# Tuning an antibody Fv against mitochondrial protein preY

The target is the eukaryotic mitochondrial protein preY: MVKGGGLMKQVVFNKSLLQYLACPLSKEPLRYCEKSQELVSDAIGVAYPIIDGIPCLKPMRGRIIDSSKAEPSSAK

The starting antibody Fv has the sequence: VH: QVQLQQSGAELVRPGTSVKVSCKASGYDFAASRMEWIKQRPGQGLEWIGVIHAALDYINYNEKFRVKATLTADKSSSTAYMQLSSLTSDDSAVYFCARYPFDYWGQGTLVTVSA VL: DIVMTQAAPSVPVTPGESVSISCRSSKSLQDGNDPAYLFWFLQRPGQSPQVLIYRTSTRASGVPDRFSGSGSGTAFTLRISRVEAEDVGVYYCMQGTESPFTFGSGTRLEIK

The site on preY brings together a hydrophobic patch (Leu25, Ile44, Val46 and Ile64) and the charged residues Arg31, Asp42 and Asp66. The antibody's heavy chain (HC) faces mainly the patch, its light chain (LC) faces Arg31 and Asp42, and both reach Asp66. Antibody residues carry an HC or LC label and are numbered sequentially along each chain.

All structures here, and all judgments of whether a mutation helps, harms or preserves binding, are computed rather than measured. Each variant is compared with the parent sequence, meaning the best design up to that point.

## CDR-H2 and the light-chain contacts

The first mutation, HC A53L in CDR-H2, is predicted to strengthen binding greatly. Neither alanine nor leucine makes steady contact with the target here. Elsewhere, HC Arg33 gains a hydrogen bond to the backbone of target Ile44, while HC Ala31, LC Asp34 and LC Tyr37 lose contacts with target Leu25, Arg31 and Asp42, respectively. These changes do not readily explain the gain, although the larger side chain may influence how the loop sits. This variant becomes the parent sequence.

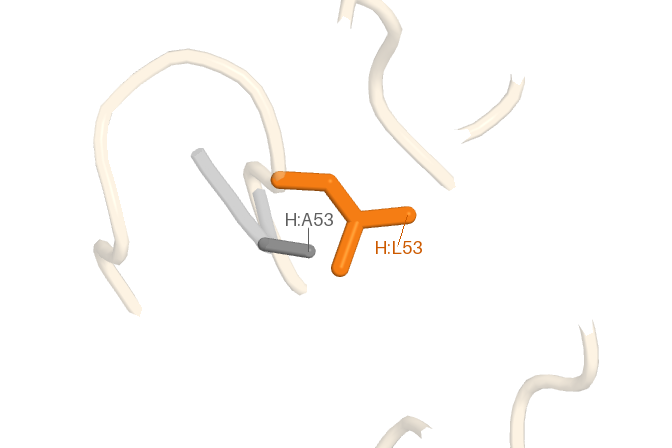
HC A53L, with the old binder laid onto the new pose and no target residue close enough to draw; close-ups show the old side chain in gray, the new one in orange and target residues in blue. In every panel, a dashed line is a polar contact in that particular model; the text follows the consensus of the predictions, so the two can differ.

LC F101L, in CDR-L3, leaves predicted binding about the same. Leucine rests against target Asp66 as phenylalanine does, so this contact appears not to need a ring. HC Ala54 picks up target Leu25 and HC Arg33 stops packing against target Ile44. The mutation is not kept.

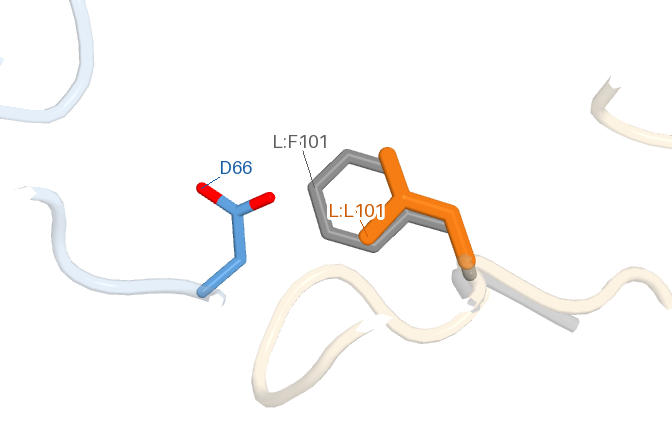
LC F101L beside target Asp66.

With LC R55T, in CDR-L2, the antibody is much less likely to bind, by the model. The arginine forms a salt bridge with target Asp42 and lies against both that residue and Arg31, despite sharing the latter's charge. Threonine is short and neutral, and only grazes Arg31. The lost bridge and packing probably explain the drop, which new CDR-H2 contacts with target Ala70, Glu71 and Ser73 do not offset. LC Arg55 stays.

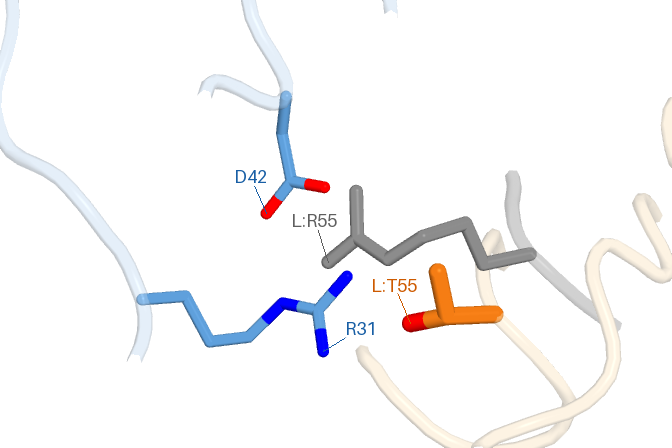
LC R55T with target Arg31 and Asp42.

HC H52F, in CDR-H2, comes out ahead in the prediction. Histidine touches target Ile44 and Ile64 and hydrogen-bonds to the Ile44 backbone. Phenylalanine gives up that bond but extends the packing to Leu25 and Val46. Nearby, HC Ala31 and HC Ala54 gain contact with target Leu25, and HC Tyr57 with target Ser67. A wholly nonpolar ring seems to suit these aliphatic side chains better than a polar imidazole does. The parent sequence now carries HC A53L+H52F.

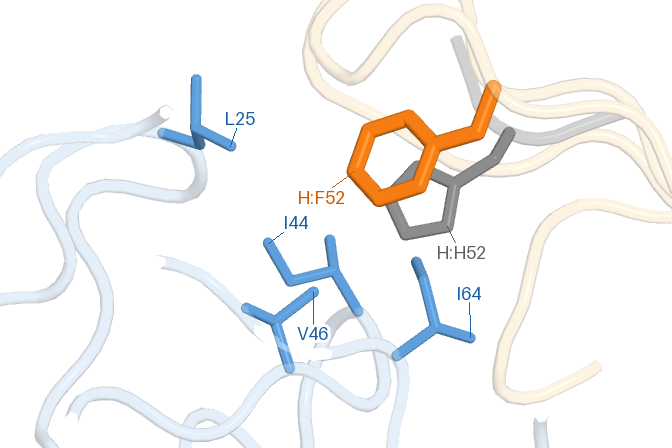
HC H52F among target Leu25, Ile44, Val46 and Ile64.

## Around target Ala43, Ile44 and Asp66

LC G96Q, in CDR-L3, is expected to give a weaker binder. Glycine scarcely reaches target Asp66, whereas glutamine packs against it and forms a hydrogen bond. However, HC Pro100 loses target Ala43, LC Asp34 loses its salt bridge to target Arg31, and LC Tyr37 loses its hydrogen bond to target Asp42. Making room for the side chain may shift the target enough to cost more than the new bond supplies. Glycine is retained.

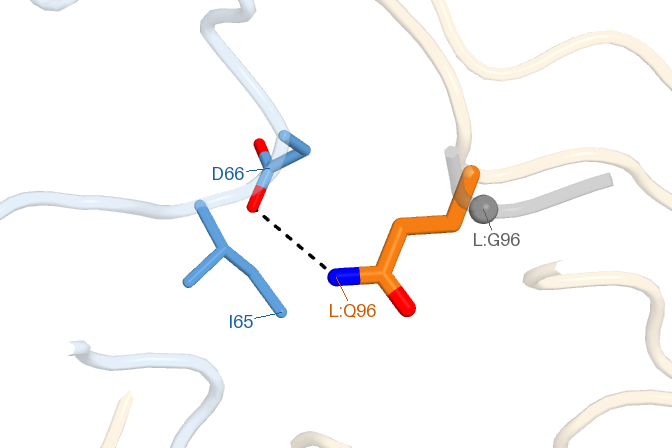
LC G96Q near target Ile65 and Asp66.

HC P100V, in CDR-H3, falls far behind in the prediction. Proline sits against target Ala43, but the valine variant cannot be placed reliably on the target, so its contacts are unknown. Since the two residues are similar in size and both nonpolar, the likely loss is proline's restraint on the loop backbone. The mutation is discarded.

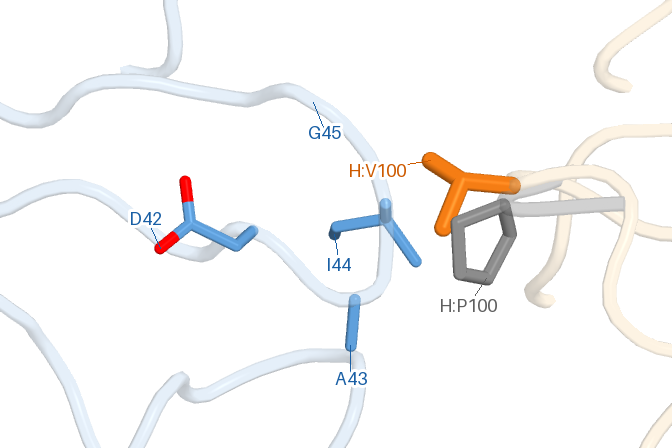
HC P100V laid onto the parent's pose, with target Asp42, Ala43, Ile44 and Gly45.

LC S99T, in CDR-L3, makes no appreciable difference to predicted binding. Both residues form a backbone-to-backbone hydrogen bond with target Asp66, which the added methyl group leaves intact. The parent sequence is unchanged.

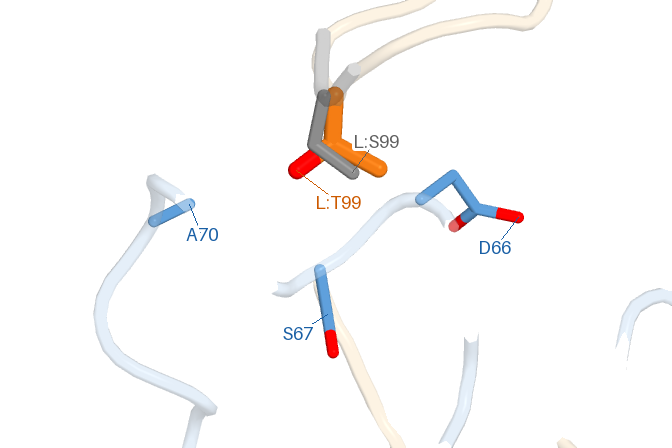
LC S99T with target Asp66, Ser67 and Ala70.

LC F101N also comes out level in the prediction. Asparagine replaces the ring's packing on target Asp66 with a hydrogen bond, while LC Tyr37 loses its bond to target Asp42. Taken with the leucine result, this suggests that the position accepts polar and nonpolar side chains alike. Phenylalanine remains.

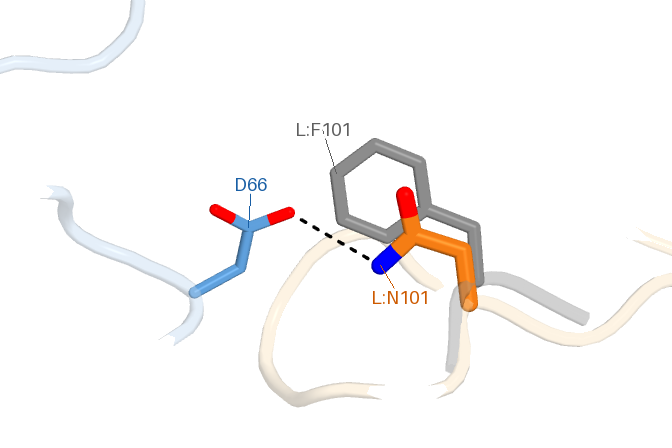
LC F101N next to target Asp66.

HC R33N, in CDR-H1, is predicted to weaken binding severely. Arginine packs against target Ile44, hydrogen-bonds to its backbone and forms a salt bridge with target Asp66. With asparagine, the model finds no convincing arrangement of the complex. A short, neutral amide presumably cannot span both sites or complement the aspartate's charge, and the mutation is rejected.

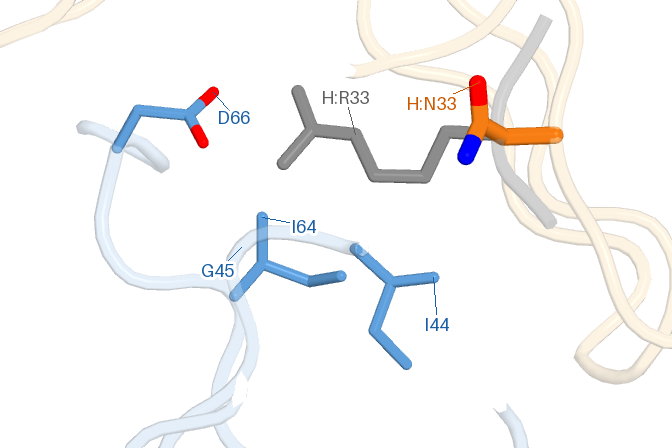
HC R33N laid onto the parent's pose, with target Ile44, Gly45, Ile64 and Asp66.

## CDR-L1 and the heavy-chain loops

LC Y37T, in CDR-L1, is about as likely to bind as the parent sequence, by the model. Tyrosine hydrogen-bonds to target Arg31 and Asp42 and leans on Ile65, while threonine makes no lasting contact. The contacts alone do not explain this tolerance, which shows that a well-connected residue can be dispensable in the prediction. The mutation offers no gain and is not adopted.

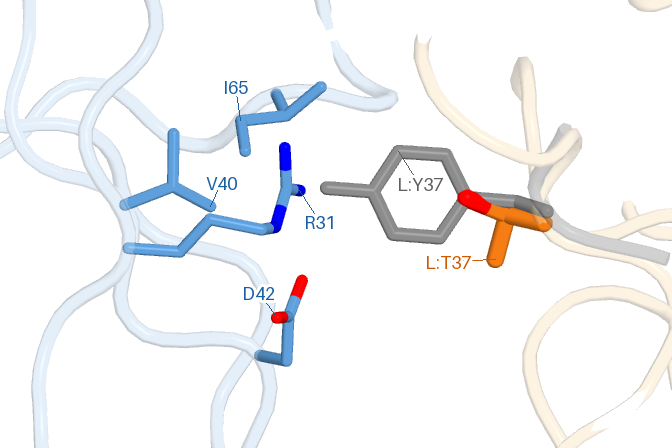
LC Y37T with target Arg31, Val40, Asp42 and Ile65.

HC I51L, in CDR-H2, preserves predicted binding. Neither residue steadily touches the target, and exchanging these hydrophobic isomers probably changes little within the antibody. Isoleucine stays.

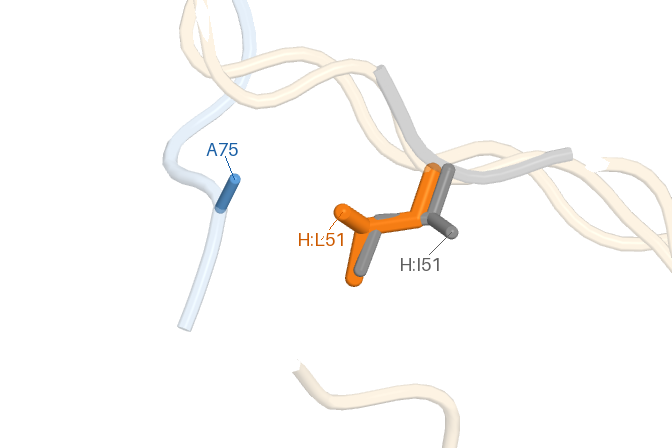
HC I51L with target Ala75.

HC Y99A, in CDR-H3, is expected to produce a far weaker binder. The tyrosine lies across target Ala43, Ile44 and Gly45, where the small alanine and glycine let a flat ring approach the backbone. The alanine variant has no dependable modelled pose, plausibly because a methyl group cannot cover this surface. Tyrosine is kept.

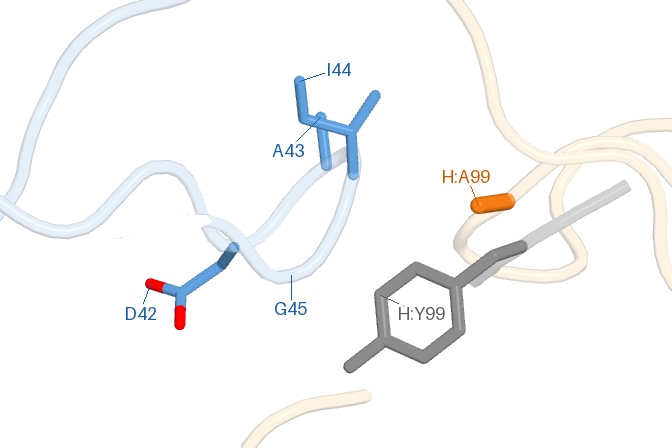
HC Y99A laid onto the parent's pose, with target Asp42, Ala43, Ile44 and Gly45.

HC I58F, in CDR-H2, neither gains nor loses appreciably in the prediction. Isoleucine brushes target Ser73 and Ser74, and phenylalanine packs against Ala75 and Lys76. These residues form the end of the target chain, which may be too mobile to reward extra packing. The mutation is not carried forward.

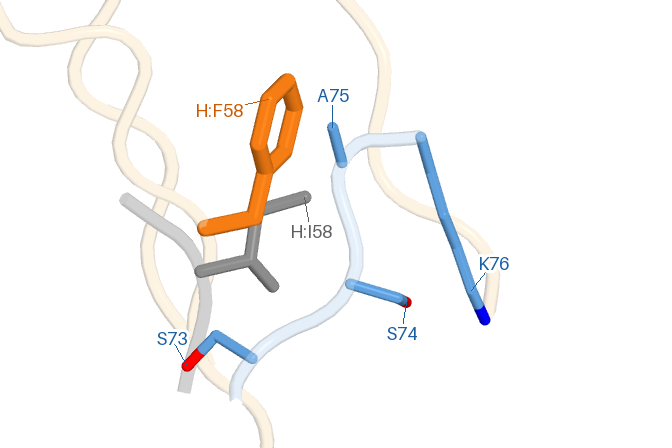
HC I58F beside target Ser73, Ser74, Ala75 and Lys76.

HC F52Y is predicted to weaken binding sharply. Tyrosine keeps contact with target Ile64 but loses Leu25, Ile44 and Val46. Its only addition is a hydroxyl group, which probably crowds the patch or would be buried without a partner. Histidine's result also fits a preference for a ring free of polar atoms, and HC Phe52 is retained.

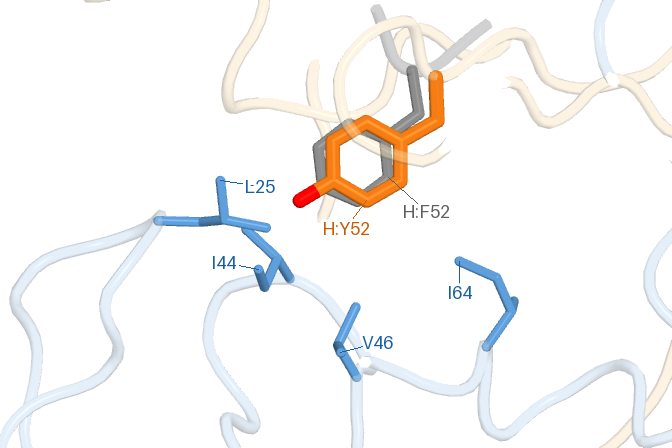
HC F52Y among target Leu25, Ile44, Val46 and Ile64.

## CDR-L3 and CDR-L1

LC S99G leaves the antibody about equally likely to bind, by the model. The backbone hydrogen bond to target Asp66 survives removal of the side chain. The HC Ile58 backbone gains a bond to target Ser73, and HC Pro100 loses contact with target Ala43. The parent sequence stands.

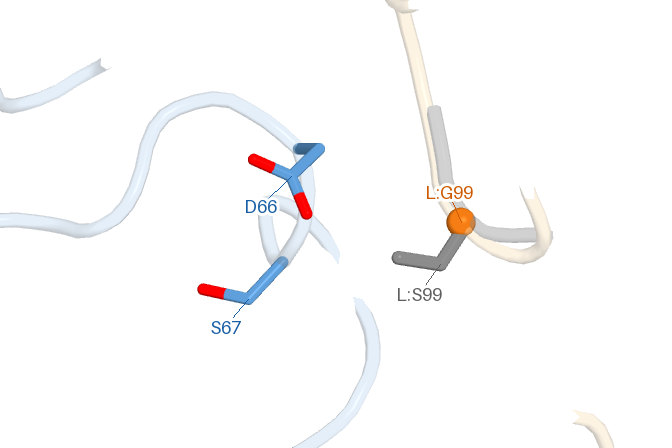
LC S99G with target Asp66 and Ser67.

LC D31Y, in CDR-L1, roughly matches the parent sequence in predicted binding. Aspartate forms a salt bridge with target Lys35, whereas tyrosine packs against Cys33, Lys35, Ser36 and Ser73. LC Arg55 also stops packing on target Arg31. The new surface contact may simply balance what is lost, and the mutation is set aside.

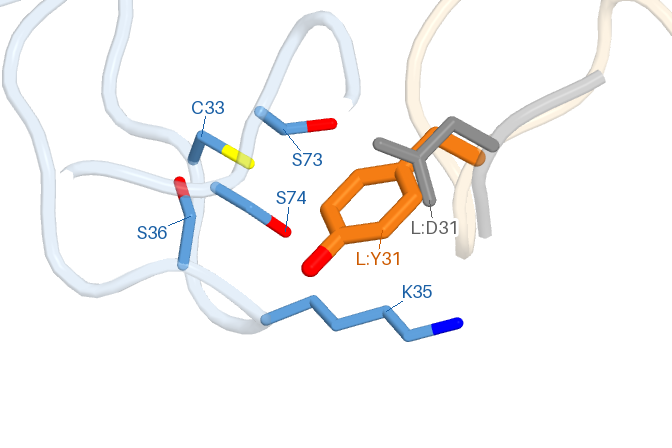
LC D31Y with target Cys33, Lys35, Ser36, Ser73 and Ser74.

LC S99A is likewise neutral in the prediction and is not kept. The backbone bond to target Asp66 persists, although HC Pro100 again loses target Ala43. Serine, threonine, glycine and alanine thus behave alike, as expected for a contact made through the main chain.

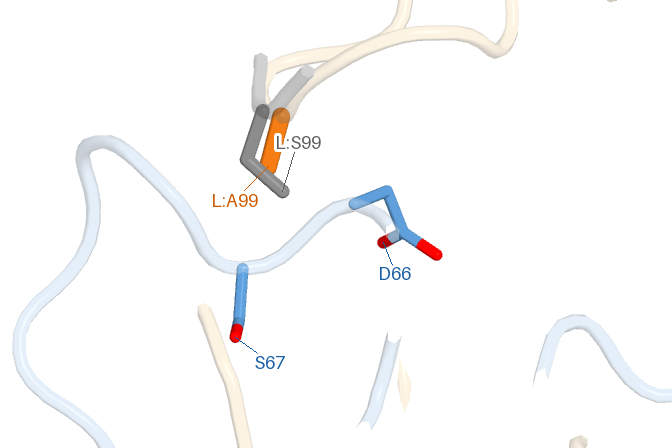
LC S99A with target Asp66 and Ser67.

## The resulting design and its interface

The best design carries HC A53L+H52F. It has a confidently modelled interface and is predicted to bind much more strongly than the starting antibody.

Its sequence is: VH: QVQLQQSGAELVRPGTSVKVSCKASGYDFAASRMEWIKQRPGQGLEWIGVIFLALDYINYNEKFRVKATLTADKSSSTAYMQLSSLTSDDSAVYFCARYPFDYWGQGTLVTVSA VL: DIVMTQAAPSVPVTPGESVSISCRSSKSLQDGNDPAYLFWFLQRPGQSPQVLIYRTSTRASGVPDRFSGSGSGTAFTLRISRVEAEDVGVYYCMQGTESPFTFGSGTRLEIK

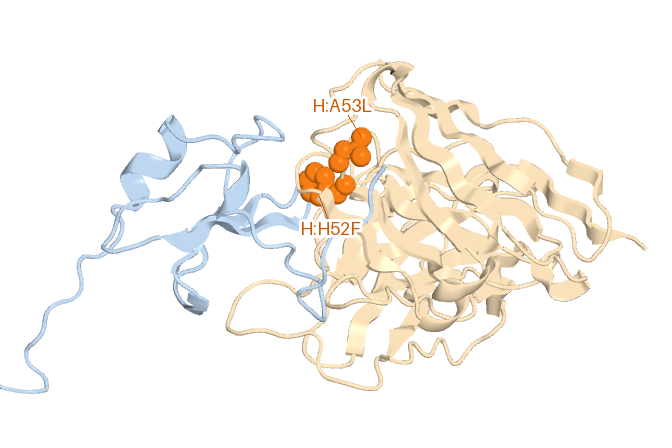
The final complex, with the target in pale blue, the antibody in pale orange and the side chains that differ from the start as orange spheres.

The predictions favor nonpolar cover for the target's hydrophobic patch, with phenylalanine at HC 52 against Leu25, Ile44, Val46 and Ile64. They also favor leucine over alanine at HC 53, though it makes no steady contact. The target's Ala43–Gly45 stretch is best served by the broad ring of HC Tyr99 and the rigid HC Pro100. Its acidic residues call for long, positive side chains, with HC Arg33 at Asp66 and LC Arg55 at Asp42.

The changes to avoid, according to the model, are shortening and neutralizing either arginine, removing the HC Tyr99 ring, replacing HC Pro100 with valine, adding a hydroxyl to HC Phe52, and putting glutamine in place of LC Gly96. LC positions 31, 37, 99 and 101 and HC positions 51 and 58 tolerate the substitutions tried, but none of those substitutions brings a clear predicted gain.